Engineer: How can a small protein cover nonpolar helix faces, satisfy the charges beside them and pair with an exposed strand? That is the problem Orf141b gp poses for this 80-residue minibinder.

Target: MVGLAEALDEWLKTVASIGNLTPAEQVEITTAGAKVFKKELEEVTREKHYSRKKNPKFGHMADGLAIQSTNADGRKNGVSTVGWKNNYHAQNARRLNDGTKKYRADHFVTNVQNDSTVQKKVLLEKKRNTKNSLEEKEGCD

Starting binder: SALTRLVRILLGMPSADEADPGAVRFRPGPETPAELERAIRETTALLDELARTGEASPRELRILRRARRFYVAEWRAANR

A model of the two together, with the target as the first chain:
């Protein structure tokens, strides 16, 4: 319904106020967007890279995605990361996405990053959470 | 499309060469002077490309110009 251009226009209107948000508030916004992306990536991972032969120690790659909302020091710096809980799956995702000498790249992660429907959903969710955070600040005054 | 490329610039998403498919980052936006400079360069390059090819709609060009103006304003504020 709402197109990518419209979603982007609305985001631009709200982004000027982002400087009024703390890093913790910014993390809430980026986590909201990351949740949308994580769901989309889980679906694609399950579709393209589901295997009956799961790793007995680490399980299926599609089940290993997580969001990290803190930096290495455990502090919120506004950035949220969607990645795999363990390095085995993260490295496997890199090899599948980018390819190796033995496998052609399939770009399954980067295709989700570049998908306009996914991008639209992420932008709309970030905008909604930006508006909520700004309204909460105004209400507290 | 030009709009999809613009969205990557606006979200501060790295190019495929810079992206780590094992750990995808979501930023509130370009915030450091270096990130803002990259966003300005990329939107400028995209505008120049679209002017040469004529492949963008007036709406897409308007959005892209607005985004570049926003990043320039943010860059100036970050360098005060």
């Amino acid at each position: 319904m709402v197109g990518l251009a419209e979603a982007l226009d609305e985001w631009l209107k709200t982004v000027a106020s982002i400087g009024n948000l703390t890093p913790a508030e910014q993390v809430e916004i980026t986590t909201a967007g990351a949740k949308v992306f994580k769901k989309e990536l889980e679906e694609v991972t399950r579709e393209k890279h589901y295997s009956r032969k799961k790793n007995p120690k680490f399980g299926h790659m599609a089940d290993g995605l997580a969001i990290q909302s803190t930096n290495a020091d455990g502090r919120k710096n506004g950035v949220s990361t969607v990645g795999w809980k363990n390095n085995y799956h993260a490295q496997n995702a890199r090899r599948l996405n980018d390819g190796t000498k033995k496998y052609r790249a399939d770009h399954f992660v980067t295709n989700v990053q570049n998908d306009s429907t996914v991008q639209k959903k992420v932008l709309l969710e970030k905008k909604r959470n930006t508006k909520n955070s700004l309204e909460e600040k105004e209400g507290c005054d | 499309s030009a709009l999809t490329r613009l969205v990557r610039i606006l979200l501060g998403m790295p190019s495929a060469d810079e992206a780590d498919p094992g750990a995808v980052r979501f930023r509130p936006g370009p915030e450091t002077p270096a990130e803002l400079e990259r966003a300005i360069r990329e939107t400028t390059a995209l505008l120049d490309e679209l002017a040469r090819t004529g492949e963008a709609s007036p709406r897409e060009l308007r959005i892209l110009r607005r985004a570049r103006r926003f990043y320039v304003a943010e860059w100036r504020a970050a360098n005060r």

Analyst: Every structure and outcome here is computed, and none is measured. The binder starts with its first and third helices against target helices, and a short strand paired with the target's. Mutations are always in the binder, and the partners they touch are in the target.

Engineer: Take L6E+P21N+E31N. Loop residue P21 rests on target R94, N97 and V109, while binder L6 and E31 only graze L8 and Q26, respectively.

Analyst: The modelled interaction gets much weaker, with no reliable placement. Losing proline's rigidity may contribute, but the mutations cannot be separated.

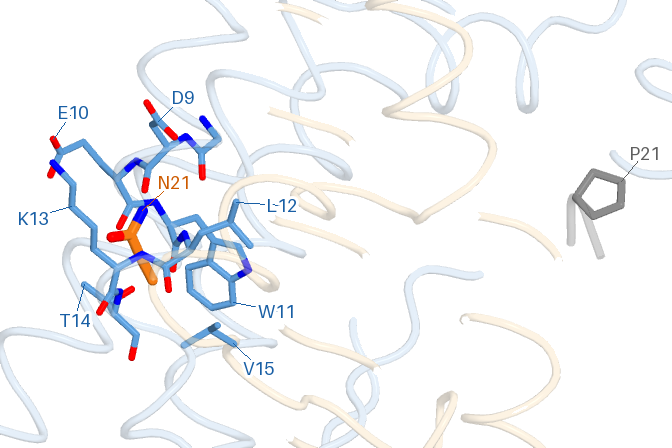
P21N overlaid on the earlier pose, with target L8 through V15; the old side chain is gray, the new one orange and the target blue. The close-ups each come from a single predicted structure, whose polar contacts are dashed; only those that persist from model to model count as bonds in the text.

Engineer: And A23V+F26P+F70R? In the strand, A23 skims target T81 to G83, while F26 contacts A34, F37, V82 and V122 and pairs with the S80 backbone. Third-helix F70 covers V15 and A16.

Analyst: This is predicted to be very damaging, and no dependable complex emerges. Proline lacks an amide hydrogen, so it plausibly disrupts strand pairing.

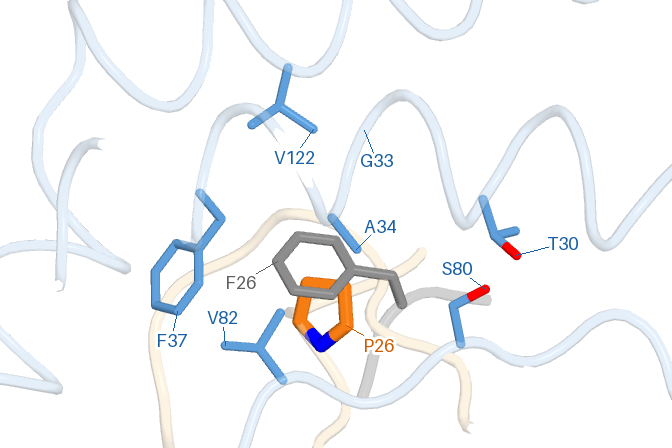
F26P overlaid on the earlier pose, near target A34, F37, S80 and V82.

Engineer: What about P28Y+F70R? Loop residue P28 touches target I18, Q26, T30 and G78, and F70 again lies on V15 and A16.

Analyst: The pair is predicted to improve binding and becomes the current lead. Y28 reaches target W11, V15, L21, Q26 and I29, while R70 keeps V15. The aromatic ring probably fills this largely nonpolar pocket better, though neither mutation appears alone.

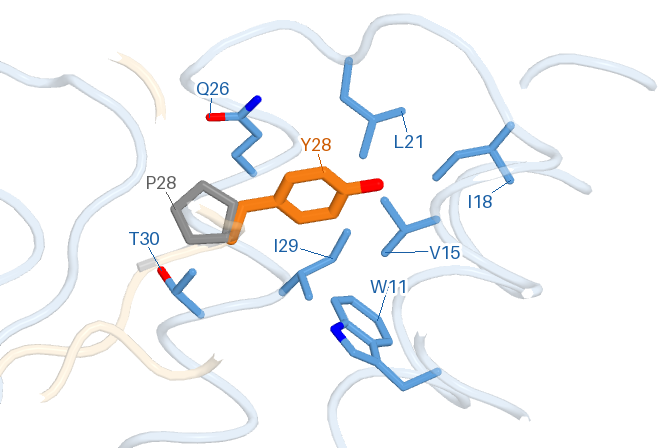
P28Y among target W11, V15, L21, Q26 and I29.

Engineer: Then P21I+F26M, changing the proline against target R94 and the ring against F37?

Analyst: It is a poorer predicted binder than the current lead, with an uncertain position. Both replacements are nonpolar, which suggests that shape or rigidity also matters.

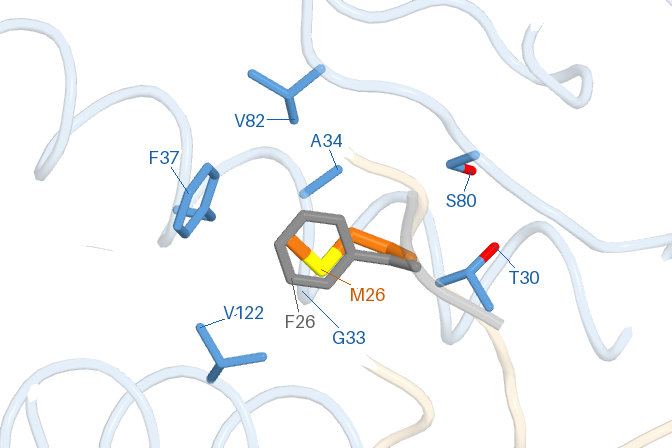
F26M beside target A34, F37 and V82.

Engineer: How about A19G+A78R? Neither alanine, in the loop or late in the third helix, has a lasting target contact.

Analyst: Predicted binding is essentially unchanged, so the current lead stays. Neither replacement finds a steady partner, which may explain it.

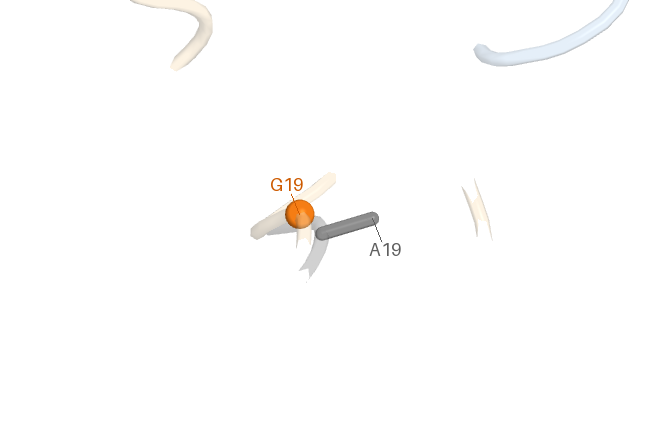
A19G, with no target residue close enough to draw.

Engineer: And L3R+F26L? First-helix L3 lies against target L4 and A5, and F26 occupies the patch around F37.

Analyst: That is expected to hurt. R3 keeps only A5. L26 retains the backbone bond to S80 and touches G33, A34 and F37, but loses V82 and V122. Reduced nonpolar packing at either site could be responsible.

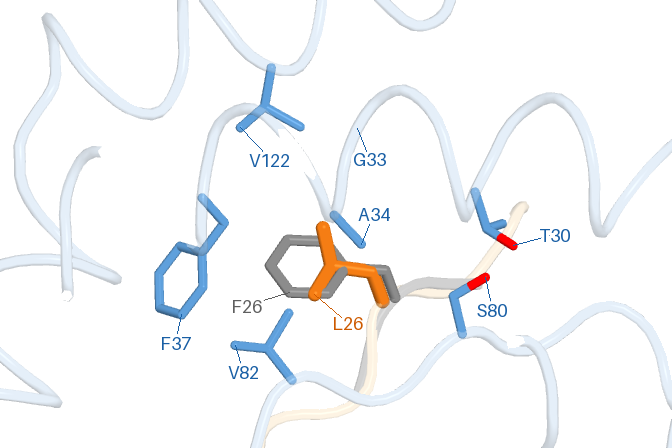
F26L near target G33, A34, F37 and S80.

Engineer: Consider V24I+T43S. Strand residue V24 touches target F37 and Q113 and pairs with the V82 backbone. Second-helix T43 has no steady partner.

Analyst: The modelled interaction gets much stronger, making this the current lead. I24 keeps those contacts and adds target V109, while S43 stays off the interface. Isoleucine's extra carbon likely fills spare room, although serine's contribution is not isolated.

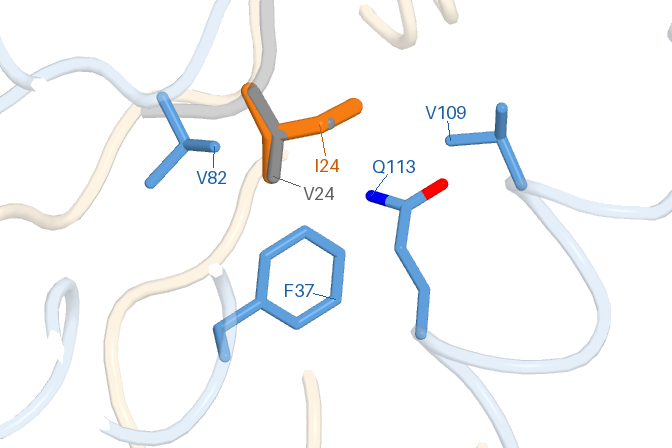
V24I with target F37, V82, V109 and Q113.

Engineer: What of L11K+E74I+A78R? First-helix L11 touches target Q119 and L123, with a backbone hydrogen bond to K126. Third-helix E74 touches V15, and A78 has no partner.

Analyst: The combination is predicted to be advantageous and is carried forward. K11 keeps L123 and K126, I74 covers L12, V15 and A16, and R78 hydrogen-bonds to N20 and the V15 and G19 backbones. Since R78 finds no partner alongside A19G, I74 may help seat this helix end.

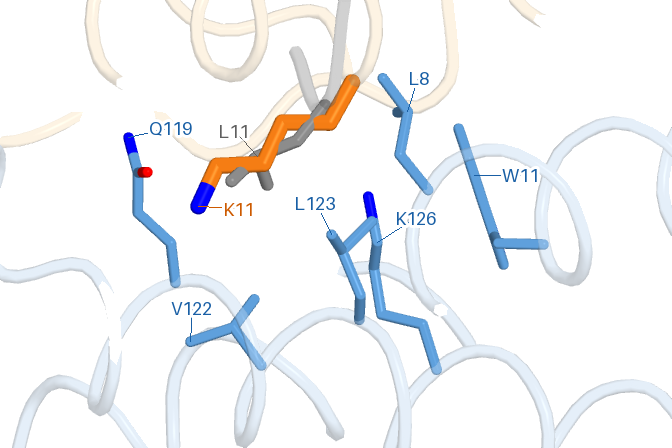
L11K near target Q119, L123 and K126.

Engineer: And Y28F+L64W+A67H? Y28 sits in the pocket by target W11. In the third helix, L64 touches A5, and A67 touches L8 and D9.

Analyst: This candidate is a far poorer predicted binder, without a credible pose. The enlarged helix residues may crowd the target, so the tyrosine hydroxyl's importance remains unknown.

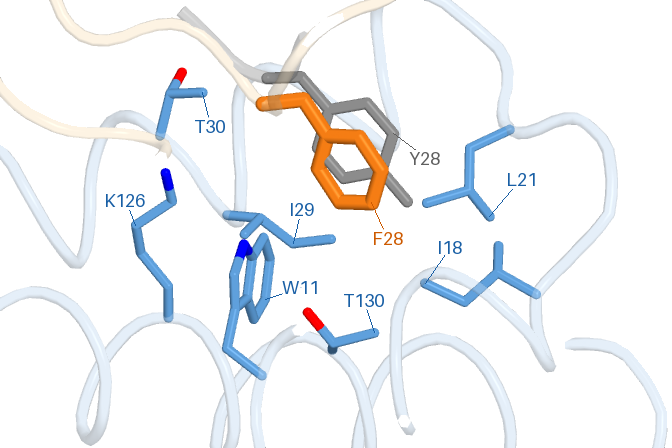
Y28F among target W11, I18, L21 and I29.

Engineer: How does L10Q+R70K fare? First-helix L10 meets target L8, while R70 lies along L12 and K13 and forms a salt bridge with D9.

Analyst: It is predicted to impair binding severely, leaving the placement unresolved. Glutamine may suit the leucine contact poorly, and lysine may not reproduce arginine's reach despite sharing its charge.

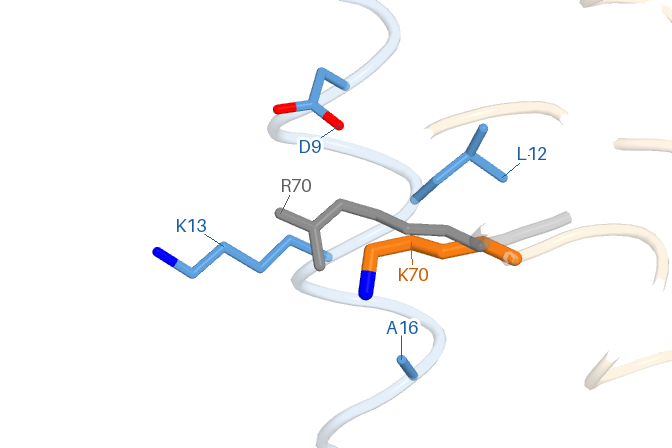
R70K overlaid on the earlier pose, by target D9, L12 and K13.

Engineer: What about R8K+I24G? First-helix R8 hydrogen-bonds to target N114, and I24 nestles against F37, V109 and Q113.

Analyst: The modelled interaction weakens greatly, and no trustworthy arrangement remains. Glycine removes the packing side chain and loosens a strand, a likely cause, though lysine may contribute.

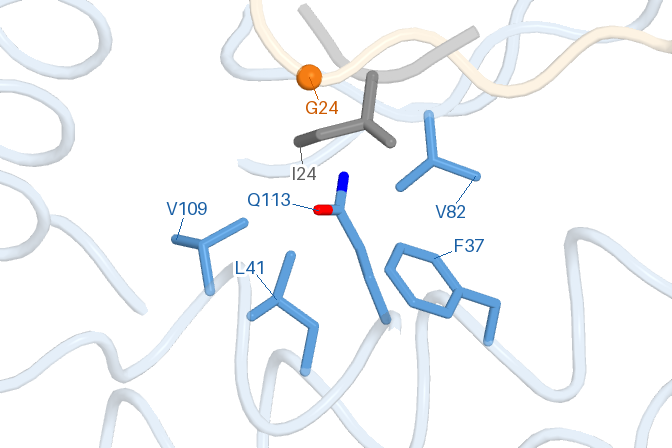
I24G beside target F37, V82, V109 and Q113.

Engineer: Then R25L+Y28G? Strand residue R25 touches target V79, and Y28 spans the pocket from W11 to I29.

Analyst: These are expected to hurt badly. L25 keeps V79 and adds T81, but G28 merely brushes W11, V15 and T30. Emptying the pocket is the likelier explanation.

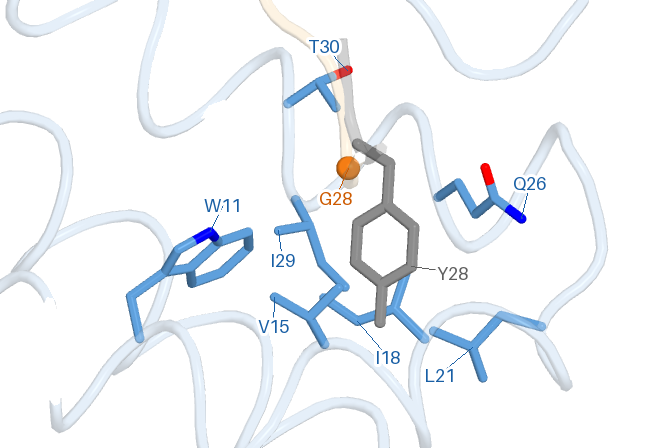
Y28G with target W11, V15, L21 and I29.

Engineer: And L3V+I74V? L3 now touches target L4, and I74 covers L12, V15 and A16.

Analyst: Both together are predicted to be tolerated, with no clear change, and the current lead stands. V3 scarcely reaches L4 and V74 keeps only A16, suggesting that some packing here is dispensable.

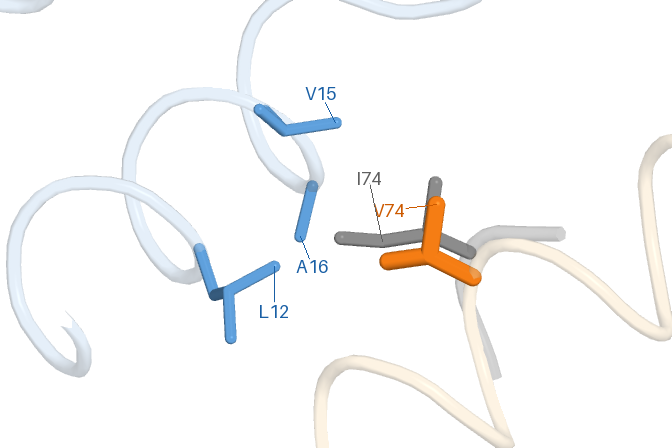
I74V facing target L12, V15 and A16.

Engineer: Consider P21E+I63R+Y71F. P21 rests on target R94, N97 and V109. In the third helix, I63 meets A5, E6 and D9, and Y71 meets L12.

Analyst: The modelled interaction gets weaker. F71 keeps L12, but R63 retains only E6 and E21 hardly touches R94. Salt bridges from binder D20 to target R94 and binder R59 to target E6 disappear. The new charges may disturb their like-charged neighbours.

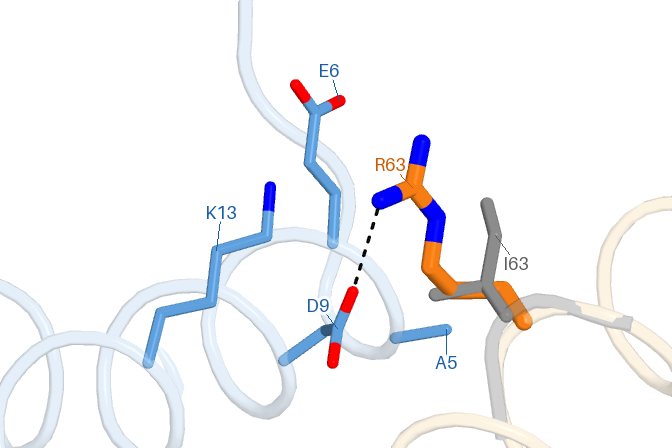
I63R near target A5, E6, D9 and K13.

Engineer: What happens with K11E+E31L+I74P? K11 contacts target L123 and K126, loop residue E31 hydrogen-bonds to N77, and I74 covers the patch around V15.

Analyst: They are predicted to be highly damaging. E11 keeps its contacts, but L31 loses the hydrogen bond and P74 holds only A16. Binder R78 also loses its bond to V15, possibly because proline distorts the helix.

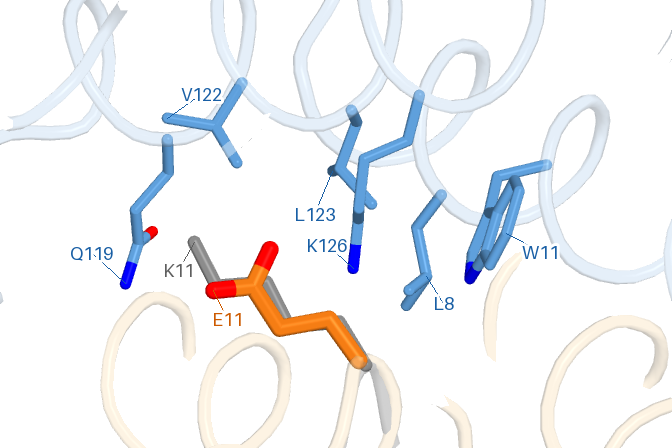
K11E beside target Q119, L123 and K126.

Engineer: And T4A+F26S? First-helix T4 touches target N114, S116 and Q119, while F26 lies on G33, A34, F37 and V82.

Analyst: Predicted binding is much weaker, with no convincing pose. Small, polar serine probably leaves the nonpolar patch uncovered, and trimming threonine may add to the loss.

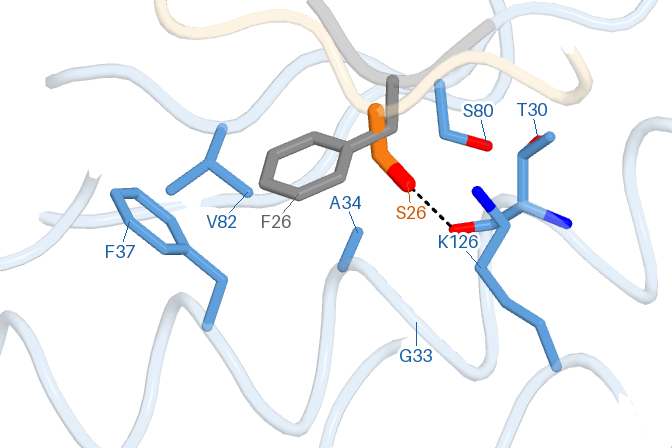
F26S near target G33, A34, F37 and V82.

Engineer: How about L64I+R70V? L64 touches target A5, and R70 bridges to D9 while lying along L12 and K13.

Analyst: This is expected to hurt greatly. I64 has no steady contact, and V70 touches only A16. The missing salt bridge may matter, as may placing two beta-branched residues in a helix.

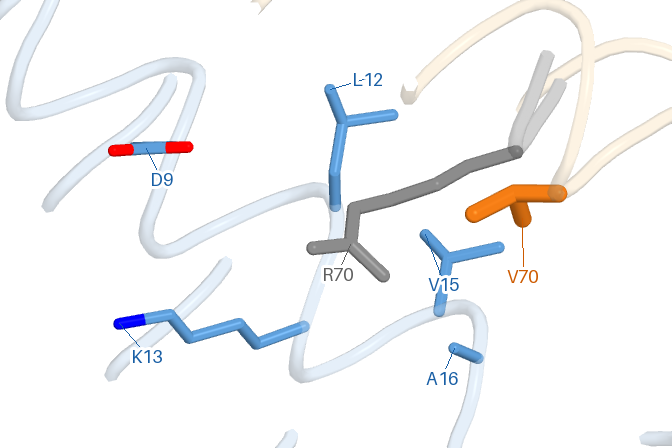
R70V with target D9, L12, K13 and A16.

Engineer: Which design comes out best overall?

Analyst: The one carrying L11K+V24I+P28Y+T43S+F70R+E74I+A78R. It is a far better predicted binder than the start, with a confidently modelled interface.

Final binder: SALTRLVRILKGMPSADEADPGAIRFRYGPETPAELERAIRESTALLDELARTGEASPRELRILRRARRRYVAIWRARNR

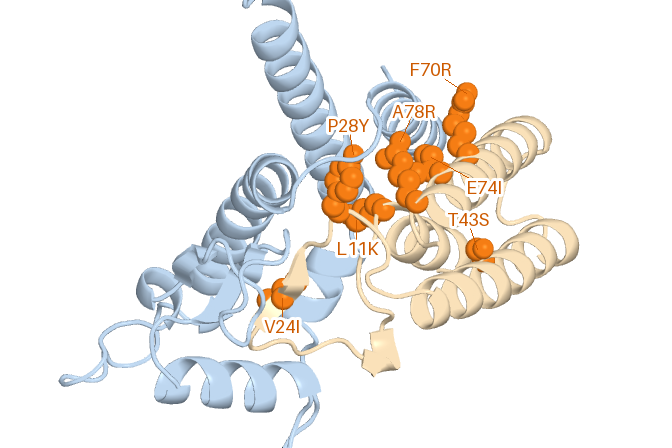
The final complex, with the target pale blue, the binder pale orange and side chains that differ from the start as orange spheres.

Engineer: So what does this target want from a binder?

Analyst: The predictions favor a strand paired with target S80 and V82, with binder I24 and F26 packed against target F37, followed by binder Y28 in the pocket by target W11. Along the third helix, they favor R70 opposite target D9, a nonpolar isoleucine or valine at binder position 74, and R78 hydrogen-bonding around target G19 and N20. They also favor keeping binder L10 and P21.

They disfavor shrinking binder positions 24, 26 or 28, putting proline in the strand or third helix, and possibly adding bulk at 64 and 67. Because every candidate combines mutations, each of these single-position preferences remains an inference.